# A nanobody against a DUF6881 domain-containing protein

The target is a DUF6881 domain-containing protein from Aeromicrobium choanae.

Target sequence: MRHLQVRWSHGSTDHQVMLYSEIDNDGYEIRKVDEYANGRLDLAGEGIETGSTGLGTERIPPMEEINVDPQSRAAPLDPVEFEQIWDRAKAWFDLP

Starting nanobody, numbered sequentially along its chain: EVQLVESGGGLVQAGGSLRLSCVASGITIGNSFMAWYRQPPGNERDWVATISGDSTYYADSVKGRFTVSRDNAKNTLYLQMNSLEPEDTATYYCWDLRNWIWGQGTLVTVSS

Predicted starting complex, target first:
């Protein structure tokens, strides 16, 4: 089990999307939170999907592959930090 | 199983217009983050435009000339390119943020 954060920008930092992912040992995403520049959150996983987000259905590429795109910056994410982000996203939608 | 297929590229004179299509299968493009990128000959792939929900974003070099849109009934992303310049010559790629997948590309050549 590993966690990943990816900053994806639309030509400026003011239009960033942060993607936070929990990835299983087979490389598939099992939980995700999207954080938009305005602070809005979306989540997917555990049978939930909100807004315009959803779990990927393909293996998540290695960080080196993601980082080839200058609009993307991938880095490892601490599992505890992911849980805090996940809980924040659930609270955004009043989920238990 | 997820595929993005671009079409609509070709040869066009400077000042002309062209519309690119990207047909998605295996996913519903709906409100998801999707983008157009381009790779000029001998250069790196550059971001062109993004659509997410009702929001659109453009690289400065194409702002006011290019428009990204989608037709959910056809599961298709579009790039309308107007006032084309020779510098717009590139292979254009559709990109899906959710799955980190690229289409195969469609070549646009703008002649003077």
């Amino acid at each position: 089990m590993r966690h990943l954060q990816v900053r994806w920008s639309h030509g400026s930092t003011d239009h960033q999307v942060m993607l936070y992912s929990e990835i299983d040992n087979d490389g598939y995403e099992i939980r995700k939170v999207d954080e938009y520049a305005n602070g809005r959150l979306d989540l997917a996983g555990e049978g939930i999907e909100t807004g315009s987000t959803g779990l990927g259905t393909e293996r998540i590429p290695p960080m080196e592959e993601i980082n080839v795109d200058p609009q993307s910056r991938a880095a490892p994410l601490d599992p505890v930090e992911f849980e805090q982000i996940w809980d924040r996203a659930k609270a955004w939608f009043d989920l238990p | 199983e997820v595929q993005l297929v671009e079409s609509g590229g070709g040869l066009v004179q400077a000042g002309g217009s062209l519309r690119l299509s990207c047909v998605a299968s295996g996913i519903t493009i709906g409100n998801s983050f999707m983008a157009w990128y381009r790779q000029p000959p001998g250069n790196e792939r550059d971001w062109v435009a993004t659509i997410s929900g009702d929001s659109t974003y453009y690289a400065d070099s194409v702002k006011g000339r290019f428009t990204v849109s989608r037709d959910n009934a056809k599961n298709t992303l579009y790039l309308q390119m107007n006032s084309l310049e020779p510098e717009d010559t590139a292979t254009y790629y559709c990109w899906d943020l959710r799955n980190w997948i690229w289409g195969q590309g469609t070549l646009v050549t703008v002649s003077s």

Every structure and outcome here is a computed prediction, and none comes from a laboratory measurement.

## CDR1 and CDR3

In silico, glycine in place of the binder's Phe33 should not alter affinity for the target. The CDR1 phenylalanine lies against target His10, Val17 and Tyr36, whereas glycine makes no lasting contact. The ring seems dispensable, and the starting design remains the running best.

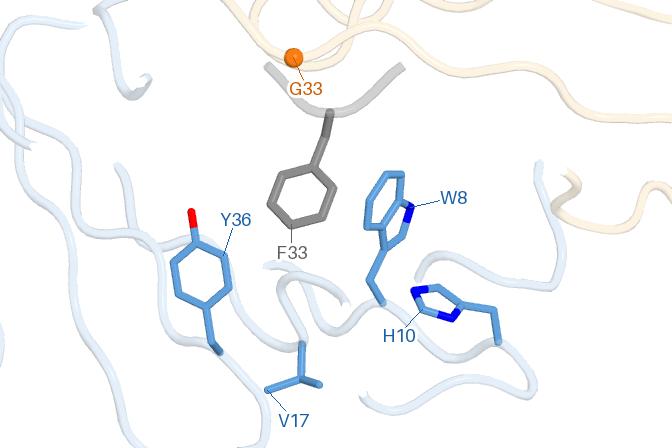
Glycine in place of Phe33 near target Trp8, His10, Val17 and Tyr36, with the old side chain gray, the new one orange and target residues blue. Throughout, dashed lines are the polar contacts of just the one model drawn; the description keeps to bonds found in a majority of the models.

Glutamate in place of Asn99, in CDR3, appears in the model to impair binding. Asparagine hydrogen-bonds to target Thr57 and to the backbone of Thr57 and Glu58. The mutant has no reliable pose, but a longer side chain may overshoot these partners.

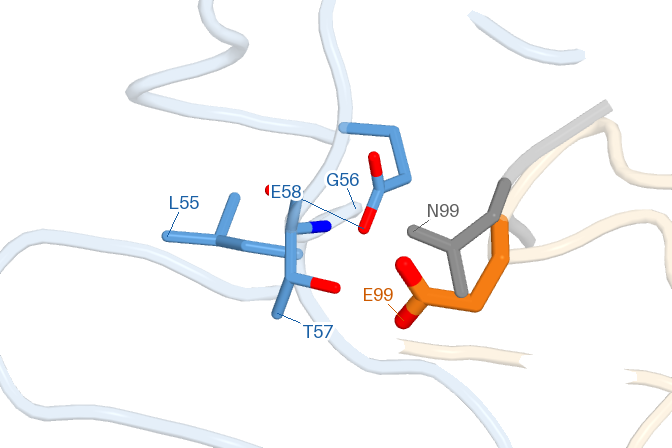
Glutamate in place of Asn99, overlaid on the earlier pose beside target Gly56, Thr57 and Glu58.

Predicted binding deteriorates with glutamate in place of Arg98. Arginine rests against target Gly54 and Leu55, and the model cannot place the mutant with confidence. Reversing the charge may be unfavorable against this acidic target, although arginine makes no salt bridge here.

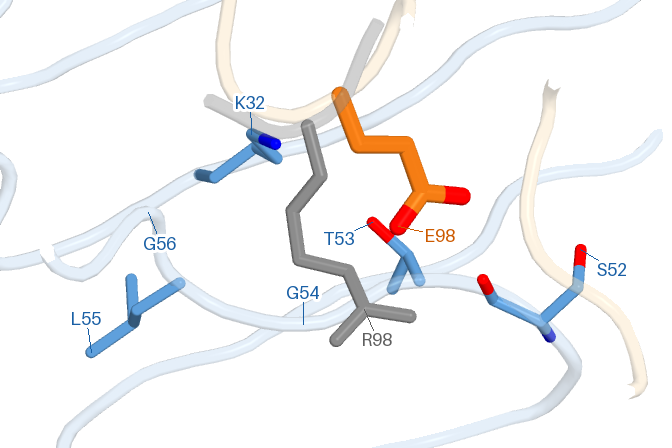
Glutamate in place of Arg98, overlaid on the earlier pose near target Gly54 and Leu55.

Computed affinity with leucine in place of Trp100 turns out far lower. Tryptophan covers a hydrophobic patch formed by target Val6, Leu19, Pro61 and Ile66. No dependable pose emerges for the mutant, but leucine is plausibly too small to span the patch.

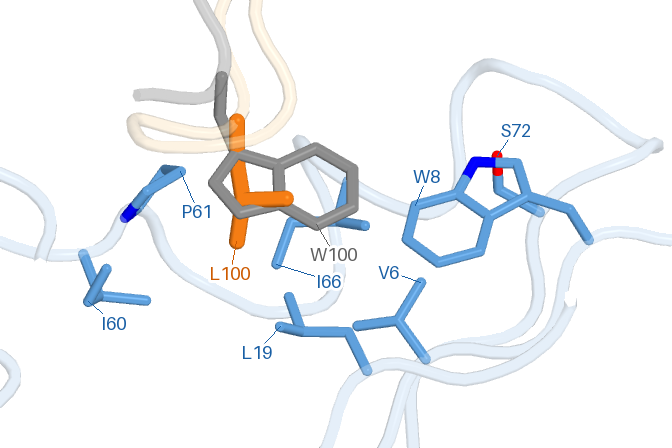
Leucine in place of Trp100, with target Val6, Leu19, Pro61 and Ile66.

## Around the target's Trp8

With isoleucine in place of Thr50 and arginine in place of Leu97, the binder is expected to grip the target more tightly than the running best does. Position 50, in CDR2, keeps its contact with target Trp8 but leaves His10. Position 97 trades packing against target Trp8 and Leu19 for a salt bridge to Asp34. That charge pairing may help, though neither mutation is tested alone. Both are carried forward.

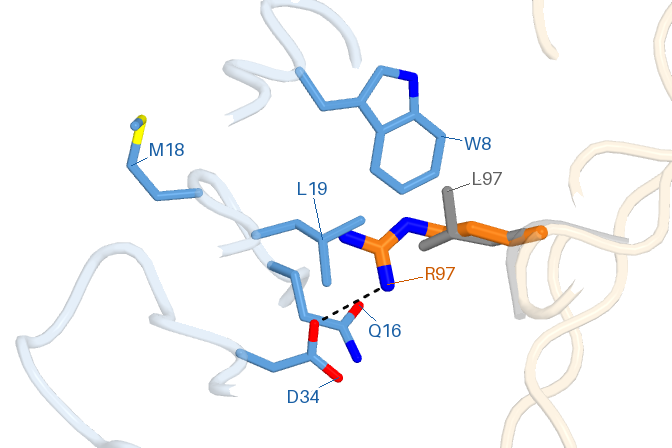
Arginine in place of Leu97, with target Trp8, Leu19 and Asp34.

In silico, alanine in place of Phe33 should raise affinity. In this background the ring touches target Trp8 and Gln16, while alanine only grazes target Ser52, and the binder's Tyr37 gains contact with target Gln71. Removing bulk may let the surfaces settle together; the earlier, neutral glycine had different neighbors. Alanine joins the running best.

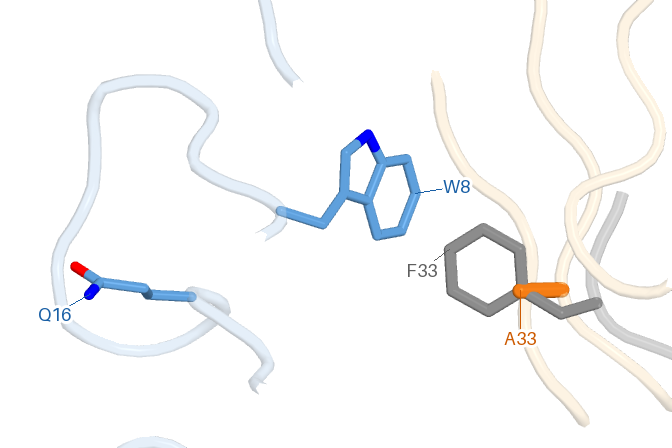
Alanine in place of Phe33, with target Trp8 and Gln16.

## The target's Gly51–Glu58 loop and nearby strands

Glutamine in place of Gly53, together with histidine in place of Asn99, appears to impair modelled binding severely. Glutamine adds contact with target Ser52. Histidine still hydrogen-bonds to target Thr57 but loses the bond to the Glu58 backbone, and the binder's Ser52 loses its bond to the target's Ser52. Either mutation could be responsible.

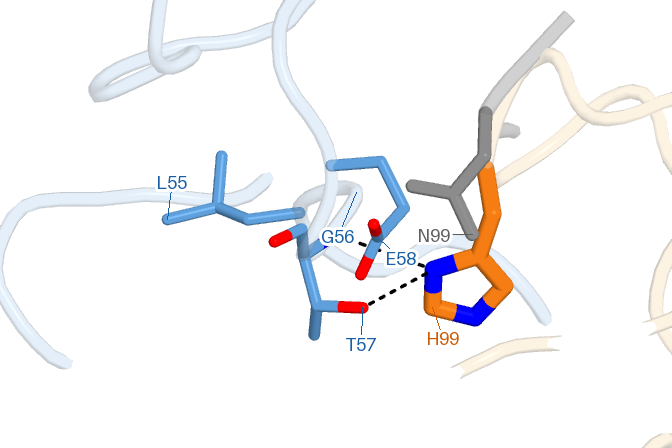
Histidine in place of Asn99, with target Gly56, Thr57 and Glu58.

Predicted binding deteriorates sharply with valine in place of Ile50 and threonine in place of Arg97. In the running best as now modelled, both original residues touch target Trp8, with isoleucine also reaching His10 and arginine reaching Leu19 and Asp34. The shorter replacements retain only Trp8, so lost packing and the lost salt bridge may both contribute.

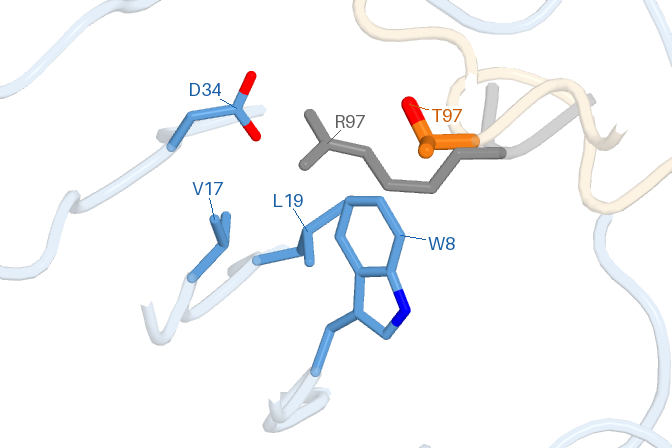
Threonine in place of Arg97, with target Trp8, Leu19 and Asp34.

Computed affinity with threonine in place of Ser32 and leucine in place of Ser52 turns out essentially unchanged. Position 32 skims target Ser52 either way. Leucine exchanges a hydrogen bond to that serine for packing against target Tyr36, while the binder's Asn31 gains bonds to target Gly51 and Ser52. Gains and losses may cancel, and neither mutation is kept.

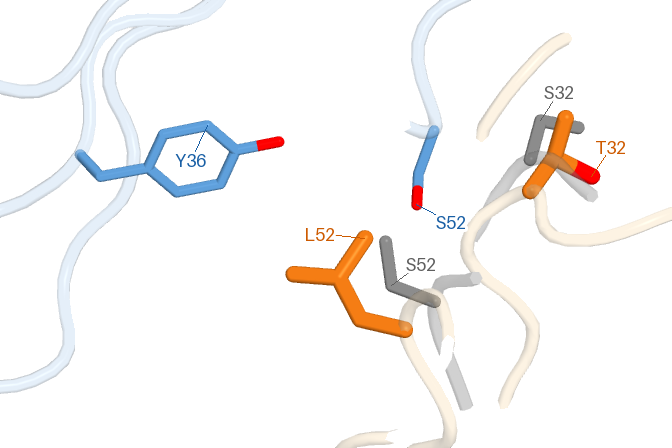
Leucine in place of Ser52 and threonine in place of Ser32, with target Tyr36 and Ser52.

With phenylalanine in place of Tyr57 and serine in place of Asn99, the binder is expected to hold the target far more loosely than the running best does. Tyrosine leans on target His15, and asparagine bonds to target Thr57 and Glu58. Serine may be too short to do the same, but the mutant's pose is uncertain and the missing tyrosine hydroxyl could also matter.

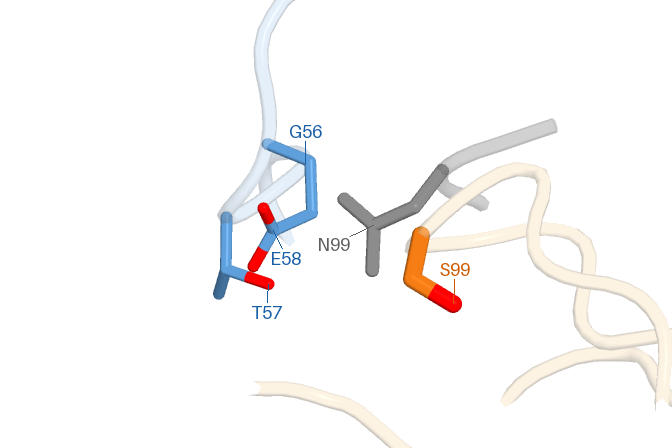
Serine in place of Asn99, with target Gly56, Thr57 and Glu58.

In silico, aspartate in place of Asn99 should leave affinity about the same. Aspartate closely matches asparagine in shape and preserves the hydrogen bonds to target Thr57 and the Thr57–Glu58 backbone. Set beside the glutamate mutant, this suggests that length matters more than charge here. The running best keeps asparagine.

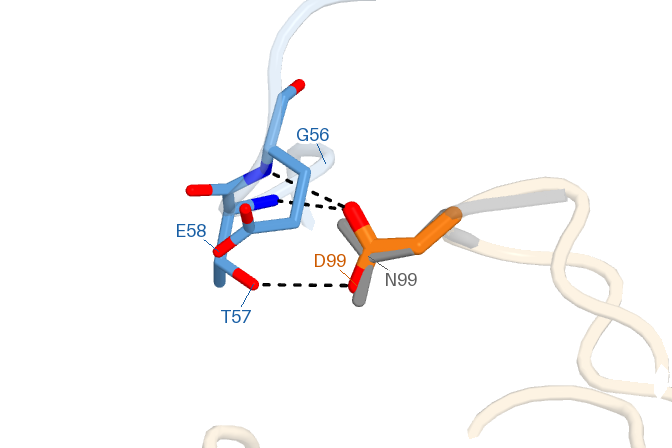
Aspartate in place of Asn99, with target Gly56, Thr57 and Glu58.

## The aromatic center and its edges

Glutamate in place of Asn31, with tyrosine in place of Arg97, appears to impair predicted binding greatly. Position 31 only brushes target Ser52, before and after. Tyrosine touches target Trp8 and hydrogen-bonds to His10 but gives up Leu19 and the Asp34 salt bridge. The binder's Tyr37 also loses its bond to target Trp8. These losses could explain the drop, as could the added negative charge.

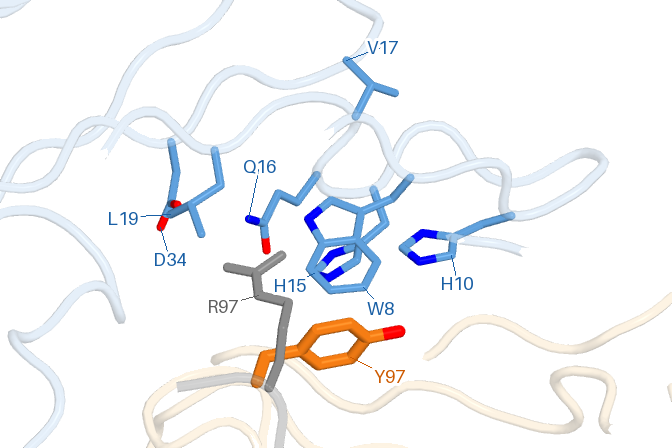
Tyrosine in place of Arg97, with target Trp8, His10, Leu19 and Asp34.

Modelled binding deteriorates with methionine in place of Ala35. Alanine has no stable contact in the running best, and methionine scarcely reaches target His10. The binder's Tyr37, however, loses its hydrogen bond to target Trp8 and its packing against Asp69 and Gln71. The extra bulk probably disturbs this neighboring framework contact.

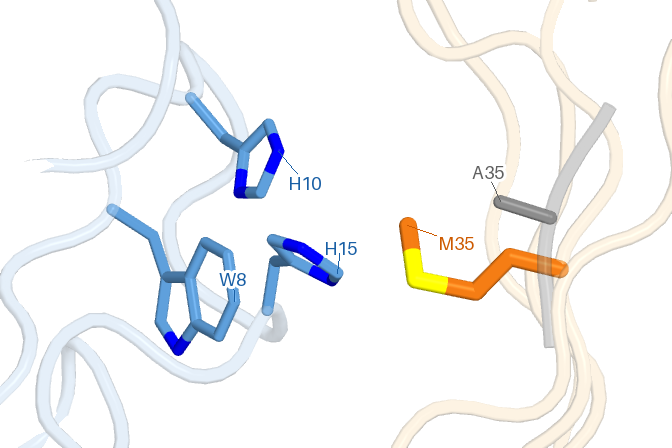
Methionine in place of Ala35, with target Trp8, His10 and His15.

Computed affinity with isoleucine in place of Ser32 and tryptophan in place of Asn99 turns out much lower. Serine hardly meets target Ser52, whereas asparagine bonds to target Thr57 and Glu58. With no trustworthy pose for the mutant, crowding by tryptophan is only a plausible explanation, and isoleucine may contribute.

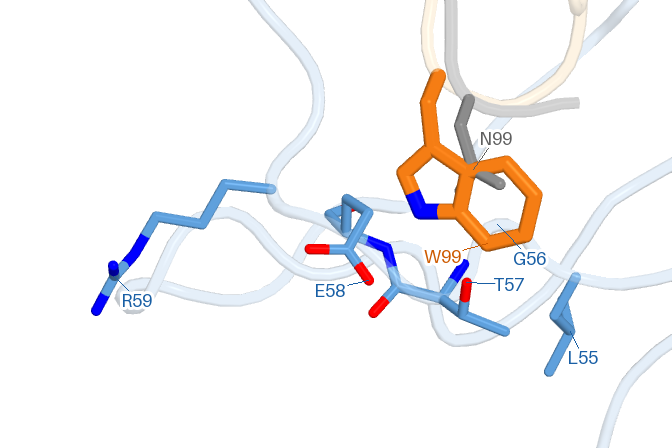
Tryptophan in place of Asn99, overlaid on the earlier pose beside target Gly56, Thr57 and Glu58.

With lysine in place of Asn31 and tyrosine in place of Trp100, the binder is predicted to grip the target more tightly than the running best does. Where asparagine made only glancing contact, lysine lies along target Gly51 and Ser52 and hydrogen-bonds to the Gly51 backbone. The binder's Ser32 gains a bond to the target's Ser52 backbone. Tyrosine keeps target Ile60, Pro61 and Ile66 but releases Val6 and Leu19. The new loop bonds may account for the gain, though the two mutations are not separated. Both are carried forward.

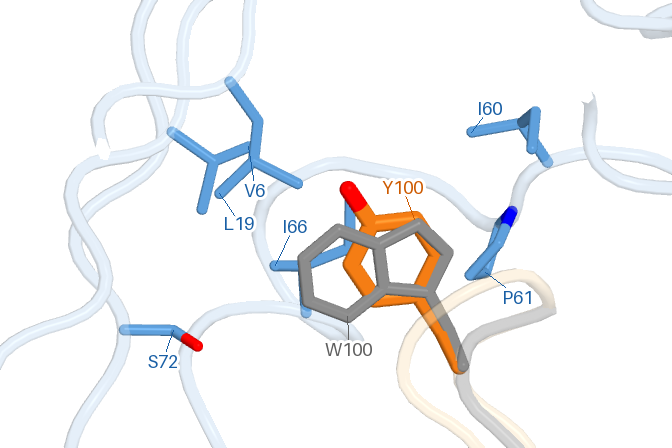
Tyrosine in place of Trp100, with target Val6, Leu19, Ile60, Pro61 and Ile66.

In silico, phenylalanine in place of Arg97 and tryptophan in place of Tyr100 should lower affinity substantially. Phenylalanine keeps target Trp8 but loses Leu19, while tryptophan regains target Val6 and Leu19 and leaves Ile60. The binder's Ser32 loses its bond to the target backbone. Since earlier running bests carried tryptophan, suspicion falls on position 97, without proof.

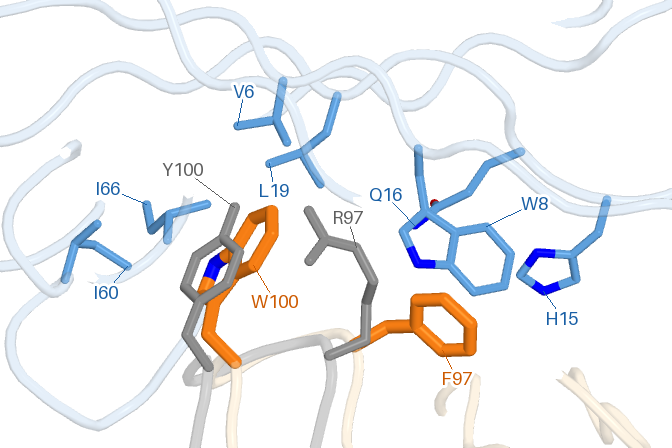
Tryptophan in place of Tyr100 and phenylalanine in place of Arg97, with target Val6, Trp8, Leu19, Ile60 and Ile66.

## What the target wants from a binder

The overall best design carries Lys31, Ala33, Ile50, Arg97 and Tyr100. It has a confidently modelled interface and is predicted to bind far better than the starting nanobody.

Final sequence: EVQLVESGGGLVQAGGSLRLSCVASGITIGKSAMAWYRQPPGNERDWVAIISGDSTYYADSVKGRFTVSRDNAKNTLYLQMNSLEPEDTATYYCWDRRNYIWGQGTLVTVSS

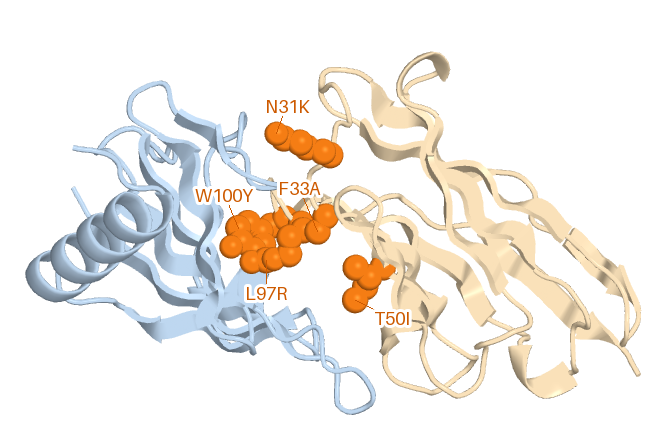
The final complex, with the target pale blue, the binder pale orange and the side chains that differ from the start as orange spheres.

The predictions favor enclosing target Trp8 with the binder's Ala33, Ile50, Trp95 and Arg97, while framework Tyr37 hydrogen-bonds to target Trp8 and Asp69. They favor small side chains at 33 and 35 and arginine at 97. That arginine's salt bridge to target Asp34 is absent from the final model, so its long reach across Trp8 and Leu19 may matter as much as its charge.

Along the target's Gly51–Glu58 loop, the models prefer Arg98 and a compact hydrogen-bond acceptor, asparagine or aspartate, at 99. The hydrophobic patch around target Pro61 and Ile66 suits a large aromatic at 100, and the favored tyrosine comes paired with Lys31 against the loop's backbone.

The predictions argue against methionine at 35, glutamate at 98 or 99 and leucine at 100. Threonine or an aromatic at 97, and serine, histidine or tryptophan at 99, also look best avoided, although each is seen only alongside another mutation.